# Side-chain substitutions in a minibinder against a bacterial PIN domain protein

Target, a bacterial PIN domain-containing protein: MRLLLDTHAFLWFVDGSDELSHAARNLIEDPGNQRLLSVASLWEMAIKVSIGKLKLAISFTELVEREIRGNAIGLLAIRPNHLDELAKLPFHHRDPFDRMIVAQGLTENIPIISRDKAFESYSAKVLWQDEAKPR

Starting binder, 69 residues: QFDLSYDQLIAAFLYAMQLARTNEEARQIAEQFIVQLKEYLEKNKDLDEDSREDIEEWIEDLEEMLKKN

This is the structural model for those sequences.
């Protein structure tokens, strides 16, 4: 199935961070699943790296080359119907990058990998199980 | 007077940036967006403090990014 990673889930996955739940990691690593990252997440990361608010072990260009092209993480472009969905969303978040990711997940009918419980308030399908770590 | 919502400004910016073909086009889009955010703050003086701070931080981040160009 297709999986839309939020920005934090993507970063935790590429860093090997324990902040990514076992359930989410298993879904992302399953070769039967297709991993997608929003262009909105790319811009959020690019801006934060450029100004020093996000620090990466490698350059942002190297991250994109290795993880997006090398790990078969697909980019989900922003389309006009995603913008239509965004305009309808209730205000459960203040972060417009997260709201764009939700709008894309709803429009494309793709479950979102996110620890943020507020995503569930949008009727989006959210996958994490962050409170139930596998033993 | 009808103003674009904050979400609509962000969405328009992200959509336009996706279509930029050169660094100069991307710079012009970001510069225009900063102007639009500043106008939004001027027209919406009743914003709660958290929303105002988020927009002000966005403006600062974008301005800093453009200086590092």
């Amino acid at each position: 199935m297709r999986l839309l990673l939020d920005t934090h889930a993507f970063l935790w996955f590429v860093d090997g961070s324990d902040e990514l739940s076992h359930a989410a990691r298993n879904l992302i690593e399953d070769p039967g699943n297709q991993r997608l990252l929003s262009v909105a997440s790319l811009w959020e990361m690019a801006i934060k790296v450029s100004i020093g608010k996000l620090k990466l072990a490698i350059s942002f260009t190297e991250l994109v080359e290795r993880e997006i092209r090398g790990n078969a993480i697909g980019l989900l472009a922003i389309r006009p119907n995603h913008l239509d969905e965004l305009a309808k969303l209730p205000f459960h978040h203040r972060d417009p990058f997260d709201r764009m990711i939700v709008a894309q997940g709803l429009t494309e009918n793709i479950p979102i990998i996110s620890r943020d419980k507020a995503f569930e308030s949008y009727s989006a399908k959210v996958l994490w199980q962050d409170e139930a770590k596998p033993r | 007077q009808f103003d674009l919502s904050y979400d609509q400004l962000i969405a328009a910016f992200l959509y336009a940036m996706q279509l930029a073909r050169t660094n100069e086009e991307a710079r012009q889009i970001a510069e225009q967006f900063i102007v639009q955010l500043k106008e939004y703050l001027e027209k919406n003086k009743d914003l709660d403090e958290d929303s105002r701070e988020d927009i002000e931080e966005w403006i600062e981040d974008l301005e800093e990014m453009l200086k590092k160009n």

The target site was largely helical. One stretch included Val39, Ala40, Trp43, Ile47, Ser50 and Ile51, with Lys53 in a loop. Another ran from the loop residues Ala77, Ile78 and Arg79 into Pro80, Leu83, Leu86 and Ala87, and a third included Arg94, Pro96, Phe97, Arg99 and Met100.

The three-helix starting binder had no reliably modelled position on the target. Each variant was made from the current lead, the best design up to that point, and compared with it. All structures and binding outcomes here are predictions, with no experimental measurements behind them.

## 1. Met65 to Trp

Changing Met65 to Trp in the binder's third helix was predicted to be strongly advantageous. Where there had been no dependable pose, Trp65 now packed against target Ile47. A broad, rigid indole ring can cover an aliphatic side chain well, and this may have helped the binder settle. The variant became the current lead.

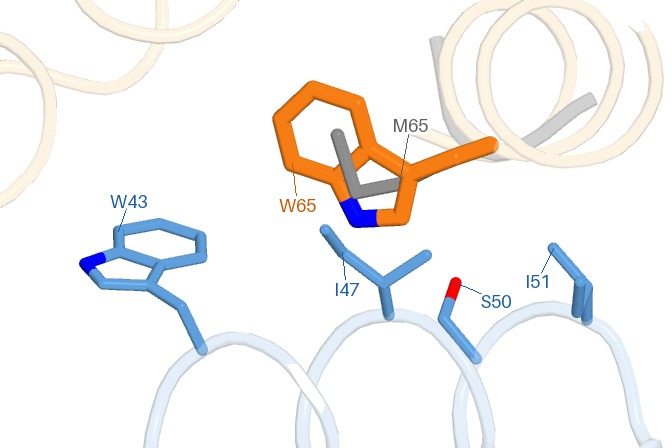
Binder Met65 to Trp beside target Trp43, Ile47, Ser50 and Ile51, with the old side chain gray, the new one orange and target residues blue. These views use one predicted model apiece and draw its polar contacts as dashes; only those that persist from model to model count as bonds in the text.

## 2. Met17 to Asn

With Met17 changed to Asn in the first helix, computed binding went down sharply. Met17 had rested against target Trp43, whereas the variant could not be placed with confidence. Methionine's flexible thioether suits an aromatic face, and a short, polar amide was probably a poor replacement. Met17 stayed.

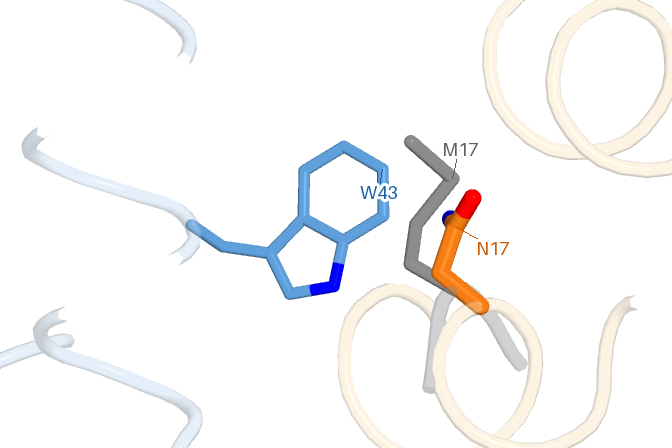
Binder Met17 to Asn near target Trp43.

## 3. Ile10 to Met and Ala11 to Gly

Ile10 to Met and Ala11 to Gly, both in the first helix, together gave much higher predicted affinity. Met10 packed on target Pro96 as Ile10 had, and Gly11, like Ala11, only grazed target Leu83, Leu86 and Met100. Elsewhere, binder Asp54 gained contact with target Arg94, while binder Asp7 and Leu14 lost their packing on target Arg99 and Ile78, respectively.

These contacts did not explain so large a gain. Perhaps a more flexible side chain beside a very small residue let the helix sit more comfortably. Both substitutions were carried forward.

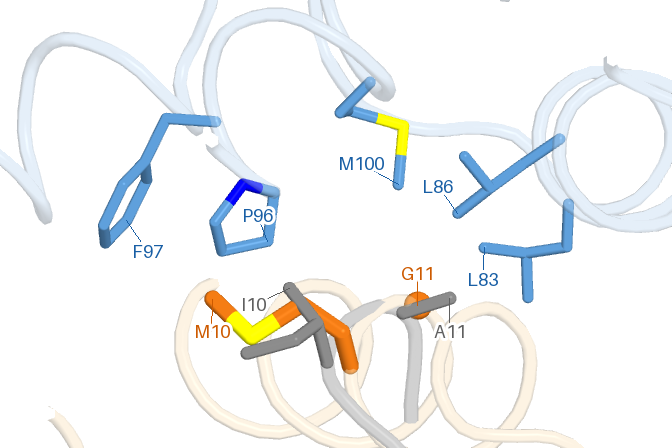
Binder Ile10 to Met and Ala11 to Gly, with target Leu83, Leu86, Pro96, Phe97 and Met100.

## 4. Ala30 to Met and Leu62 to Phe

Ala30 to Met in the second helix, with Leu62 to Phe in the third, was computed to be favorable. Ala30 had made no lasting contact and Leu62 had only brushed target Ile47, but both replacements packed against it. Binder Trp58 traded target Ile47 for Pro96, and binder Glu57 lost a salt bridge to target Lys53. Fuller burial of Ile47 plausibly accounted for the gain, though neither substitution was tested alone. Both entered the current lead.

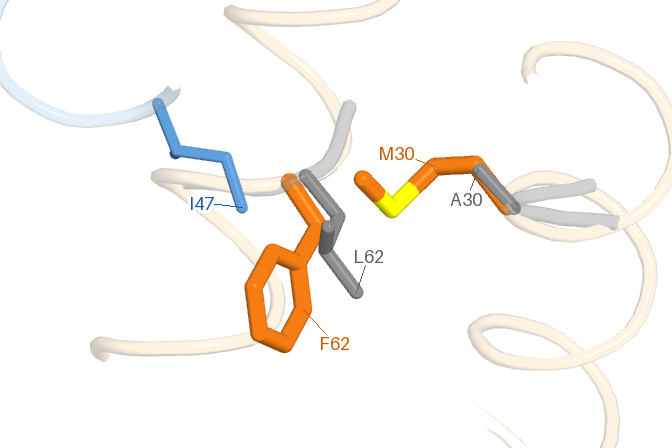
Binder Leu62 to Phe and Ala30 to Met around target Ile47.

## 5. Tyr15 to Leu

Changing Tyr15 to Leu in the first helix was predicted to be severely damaging. Tyrosine had spanned target Ile78, Arg79, Pro80 and Leu83, whereas leucine reached only Ile78. New packing of binder Gln18 on target Val39 and Ala77 did not compensate. The patch seemed to need a broad ring more than hydrophobicity alone, and Tyr15 was retained.

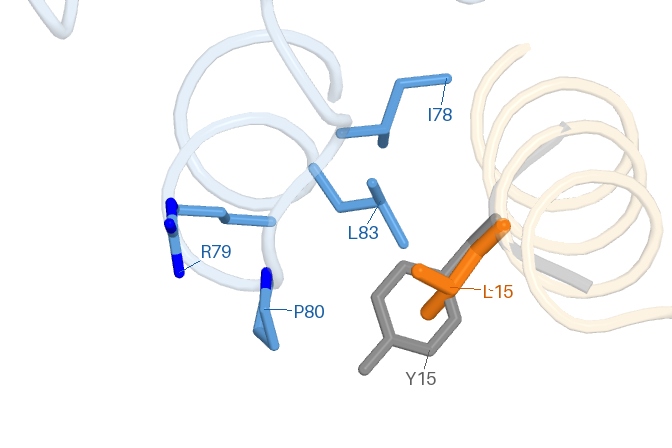
Binder Tyr15 to Leu, with target Ile78, Arg79, Pro80 and Leu83.

## 6. Asp7 to Gln and Asp50 to Glu

The variant combining Asp7 to Gln and Asp50 to Glu scored below the current lead in predicted binding. In that lead, first-helix Asp7 packed on target Leu86 and formed a salt bridge with Arg99. Gln7 instead lay against Arg99 and hydrogen-bonded to the backbone of target Leu89.

In the third helix, Glu50 packed and paired its charge with target Arg94, which Asp50 had scarcely reached, and binder Glu57 regained its bridge to target Lys53. Losing the Arg99 charge pair may have outweighed these additions, but the substitutions were not separated. Neither was kept.

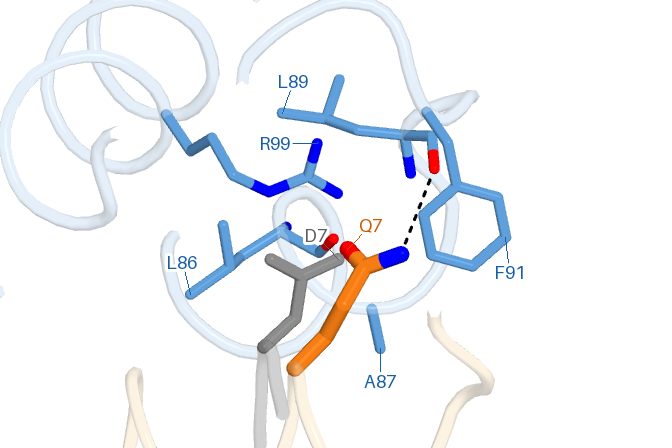
Binder Asp7 to Gln, with target Leu86, Ala87, Leu89, Phe91 and Arg99.

## 7. Ala26 to Lys and Asp61 to Tyr

Predicted affinity was far lower after Ala26 to Lys in the second helix and Asp61 to Tyr in the third. Lys26 lost alanine's faint contact with target Trp43. Asp61 had packed on target Ile51 and Lys53 and formed a salt bridge with the lysine, whereas Tyr61 lay on target Ile47 and Ser50.

The whole binder shifted. Its Leu14 left target Phe97 and Met100 for Trp43, and its Trp58 left target Pro96. The bulky tyrosine may have forced this move, although Lys26 could have contributed. The pair was discarded.

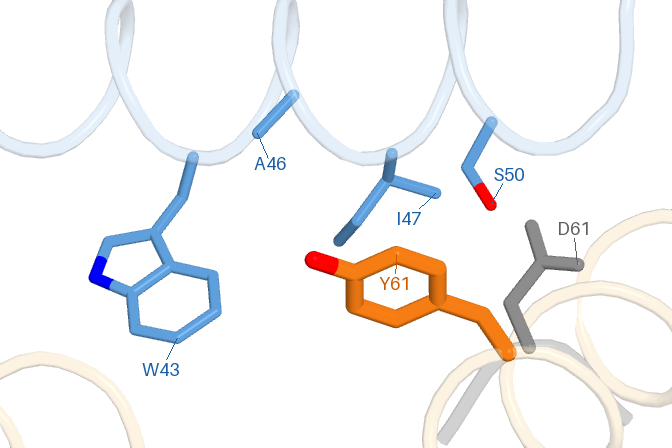
Binder Asp61 to Tyr, with the old binder laid onto the new pose, beside target Trp43, Ala46, Ile47 and Ser50.

## 8. Tyr15 to Val and Met17 to Tyr

Together, Tyr15 to Val and Met17 to Tyr were computed to be highly unfavorable. The binder no longer had a well-defined pose, so the packing of Tyr15 on target Ile78, Arg79, Pro80 and Leu83 and of Met17 on target Trp43 had no clear replacement. Valine was probably too small for its patch, and tyrosine may have been too rigid beside Trp43. Either could have been responsible, and the current lead stood.

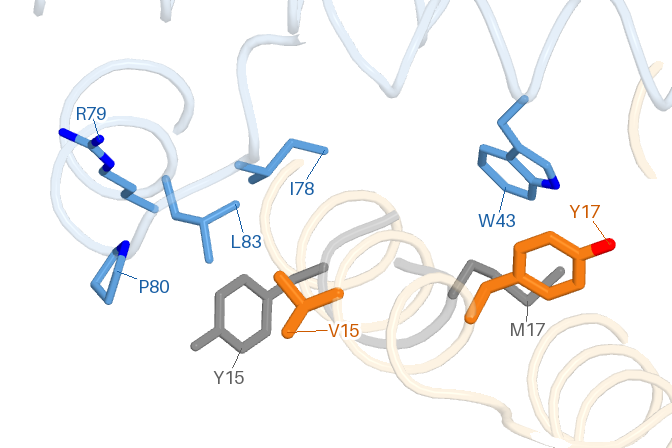
Binder Tyr15 to Val and Met17 to Tyr, with target Trp43, Ile78, Arg79, Pro80 and Leu83.

## 9. Ala12 to Leu and Ala26 to His

Computed binding went up with Ala12 to Leu in the first helix and Ala26 to His in the second. Leu12 lightly touched target Leu83, where alanine had made no stable contact. His26 turned a glancing contact with target Trp43 into real packing, as suits two aromatic rings, while binder Trp65 lost its contact with Trp43.

Binder Gln8 also gained target Ala87, and binder Gln18 gained target Val39 and Ala77. The benefit may have been spread across these changes, and both substitutions joined the current lead.

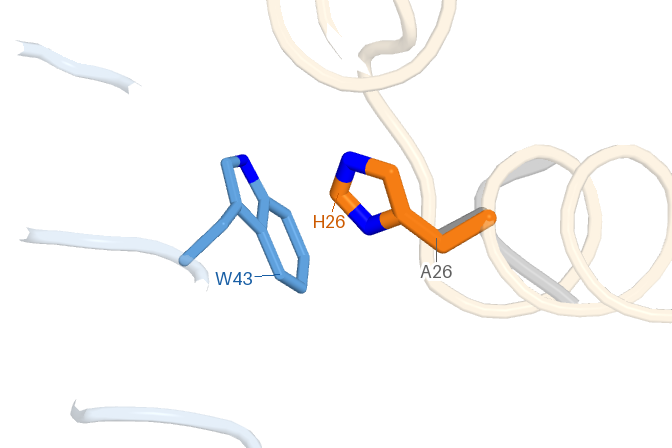
Binder Ala26 to His next to target Trp43.

## 10. Ser51 to Met and Asp54 to Ser

Ser51 to Met and Asp54 to Ser, both in the third helix, were predicted to be tolerated, with little net change. Ser51 had skimmed target Arg94, while the longer Met51 reached target Phe91. Ser54 gave up aspartate's packing and salt bridge with Arg94, and binder Phe62 gained target Phe97. Either these effects cancelled or each mattered little. The pair was not adopted.

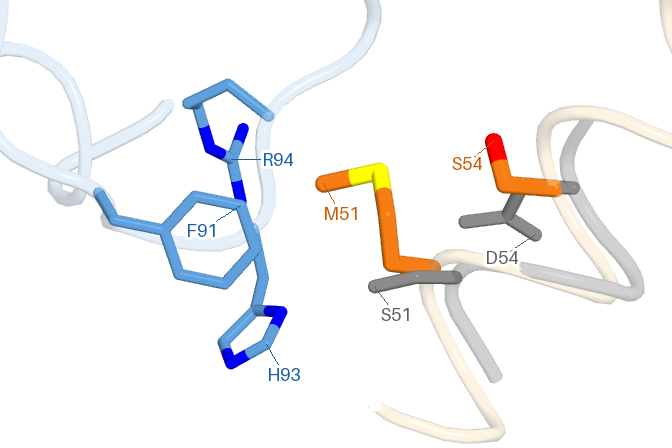
Binder Ser51 to Met and Asp54 to Ser, with target Phe91, His93 and Arg94.

## 11. Ser51 to Met and Lys67 to Ala

With Ser51 to Met and Lys67 to Ala, predicted affinity was about the same. Met51 again packed on target Phe91 in place of serine's light touch on Arg94. Position 67, late in the third helix, made no consistent target contact with either side chain. Reaching Phe91 therefore seemed to add little, and the current lead was unchanged.

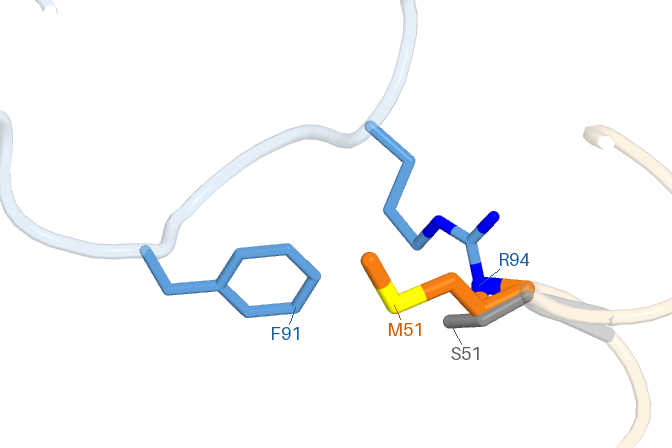
Binder Ser51 to Met, with target Phe91 and Arg94.

## 12. Asp3 to Gly and Asp61 to Asn

Asp3 to Gly with Asp61 to Asn scored level with the current lead in computed binding. Position 3, in a loop, had no regular target contact before or after. Asn61 preserved the packing on target Ile51 and Lys53 and replaced the salt bridge with a hydrogen bond, suggesting that a similarly sized amide could stand in. Binder Trp58 gained target Lys48, while binder Asp54 lost its bridge to target Arg94. Neither substitution was retained.

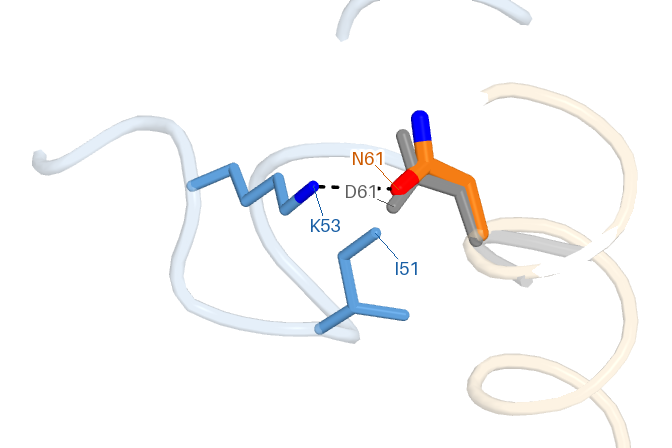
Binder Asp61 to Asn, with target Ile51 and Lys53.

## 13. Tyr40 to Phe and Asp54 to Ser

Tyr40 to Phe, paired with Asp54 to Ser, was computed to be neutral. Neither ring at position 40, in the second helix, engaged the target steadily. Ser54 again lost the packing and salt bridge with target Arg94, and binder Trp58 picked up target Lys48. The Arg94 bridge looked dispensable, perhaps because water competes well for charges at a protein surface. The variant was set aside.

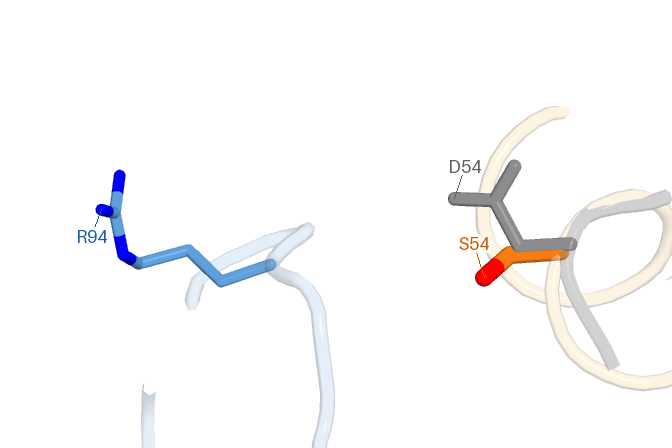
Binder Asp54 to Ser near target Arg94.

## 14. Ser51 to Met and Asp61 to Asn

Combining Ser51 to Met with Asp61 to Asn was predicted to be damaging. As before, Met51 reached target Phe91, and Asn61 kept its packing while trading the salt bridge to target Lys53 for a hydrogen bond. Binder Glu57 bridged to Lys53, and binder Trp58 gained target Lys48. Each substitution had appeared in tolerated variants, and the contacts offered no clear reason for the decline. The pair was dropped.

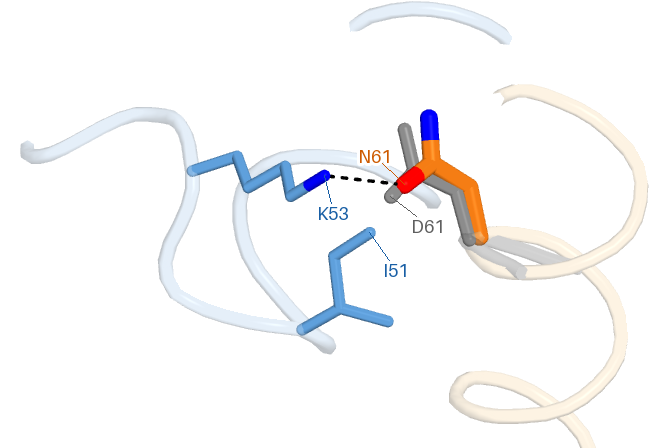
Binder Asp61 to Asn beside target Ile51 and Lys53.

## 15. Leu12 to Val and Gln18 to His

Computed binding went down steeply with Leu12 to Val and Gln18 to His in the first helix. Val12, like leucine, only grazed target Leu83. His18 still packed on target Val39, Ala77 and Ile78 but lacked glutamine's hydrogen bond to the Ile78 backbone, and binder Gln8 lost target Ala87. The missing bond was a plausible cause, though valine's weaker preference for helices may also have mattered. Leu12 and Gln18 remained.

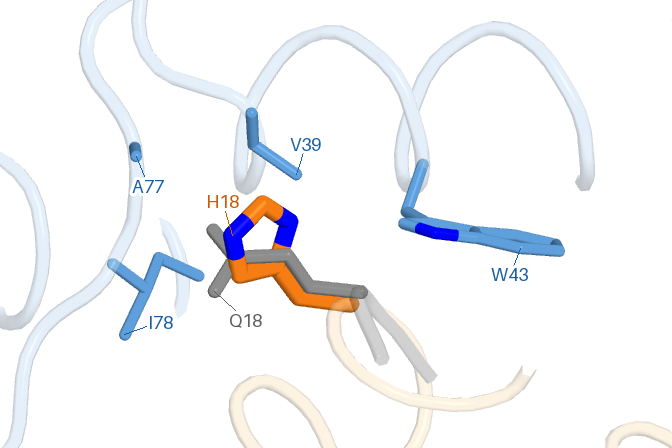
Binder Gln18 to His, with target Val39, Trp43, Ala77 and Ile78.

## 16. Glu64 to Leu

Changing Glu64 to Leu in the third helix was predicted to be tolerated, without gain. Both side chains packed on target Ile51, which binder Lys68 now contacted too. The carbon portion of glutamate apparently already supplied the useful packing, and Glu64 was kept.

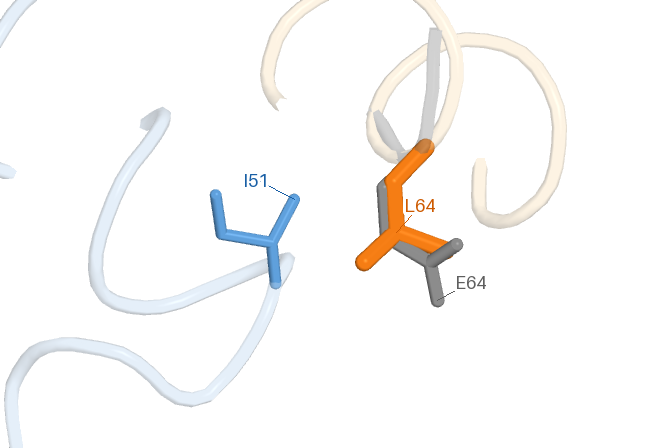
Binder Glu64 to Leu against target Ile51.

## 17. Asp54 to Ser

On its own, Asp54 to Ser left predicted affinity essentially unchanged. Packing and a salt bridge with target Arg94 dwindled to a marginal touch, while binder Trp58 and Phe62 gained target Lys48 and Phe97, respectively. This single substitution supported the inference that the bridge was expendable, but gave no reason to replace the current lead.

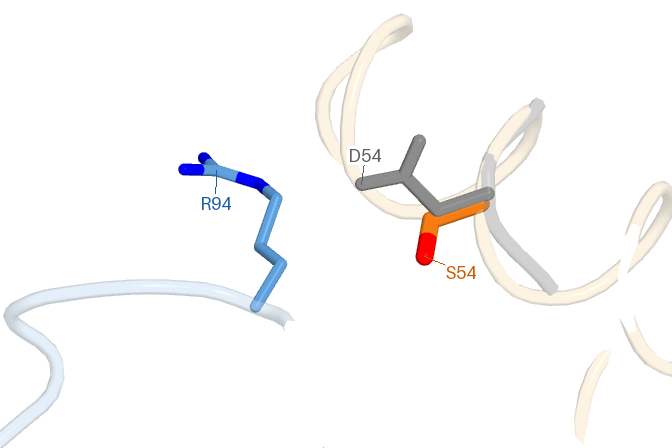
Binder Asp54 to Ser, with target Arg94.

## 18. Asp54 to Asn and Asp61 to Asn

The double amide variant, Asp54 to Asn and Asp61 to Asn, scored about even with the current lead in modelled binding. Asn54 lost the salt bridge and merely brushed target Arg94 and Pro96. Asn61 held its packing on target Ile51 and Lys53, hydrogen-bonding to the latter, and binder Trp58 gained target Lys48. Neither negative charge seemed essential, and the variant was not carried forward.

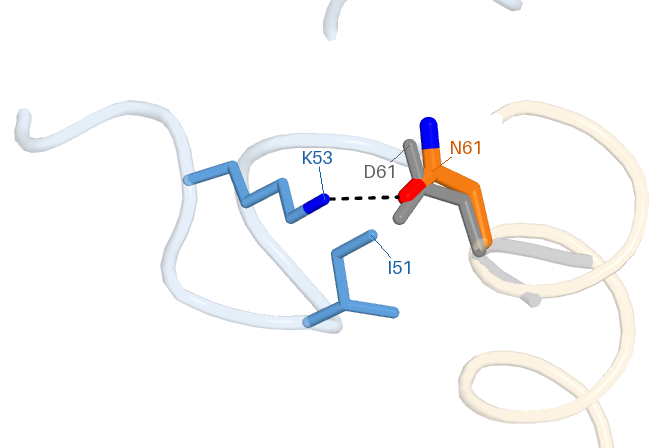
Binder Asp61 to Asn near target Ile51 and Lys53.

## 19. Tyr15 to Met and Asp54 to Ser

Tyr15 to Met with Asp54 to Ser was computed to be unfavorable. Met15 reached target Ile78, Arg79, Pro80 and Leu83 just as tyrosine had, although binder Gln8 lost target Ala87. The changes around Ser54 matched those in variant 17.

Because Ser54 alone had been neutral, Met15 was the likely cause. A flexible chain could touch the same residues yet presumably not fit them as well as a flat, rigid ring. The current lead stayed in place.

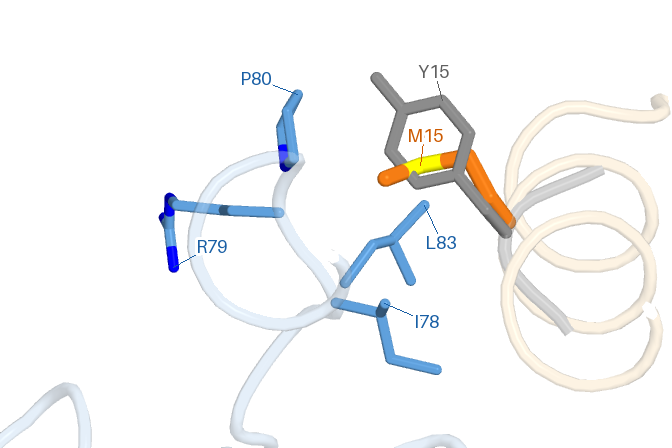
Binder Tyr15 to Met, with target Ile78, Arg79, Pro80 and Leu83.

## The final design and the target's preferences

The best design overall was variant 9: QFDLSYDQLMGLFLYAMQLARTNEEHRQIMEQFIVQLKEYLEKNKDLDEDSREDIEEWIEDFEEWLKKN

It carried Met10, Gly11, Leu12, His26, Met30, Phe62 and Trp65. Its predicted binding was far above that of the starting design, and its interface was modelled with confidence.

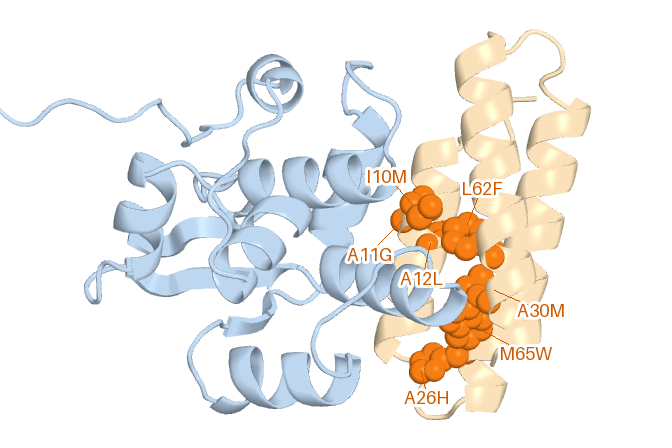
The whole final complex, with the target pale blue, the binder pale orange and side chains that differ from the start as orange spheres.

The predictions favored large nonpolar side chains around target Ile47, supplied by binder Met30, Phe62 and Trp65, with Trp65 the only gain traced to a single substitution. Target Trp43 was best served by binder Met17 alongside His26. Binder Tyr6, Met10, Leu14 and Trp58 covered the patch formed by target Pro96, Phe97 and Met100, and Gly11 had arrived with Met10 as a favorable pair. Against target Ile78, Arg79, Pro80 and Leu83, the preference was for the aromatic ring of binder Tyr15.

Among the binder's polar residues, the predictions favored keeping Gln18 for its hydrogen bond to the target Ile78 backbone and Asp7 for its bridge to target Arg99, though both inferences came from paired substitutions. Position 61 appeared to suit a compact polar side chain beside target Lys53. Position 54 was permissive, and extra hydrophobicity at 51 or 64 brought no computed benefit.

The changes to avoid, according to these predictions, were nonaromatic side chains at binder position 15 and a short polar one at 17. The same went for the pairs Lys26 with Tyr61, Val12 with His18, Gln7 with Glu50, and Met51 with Asn61.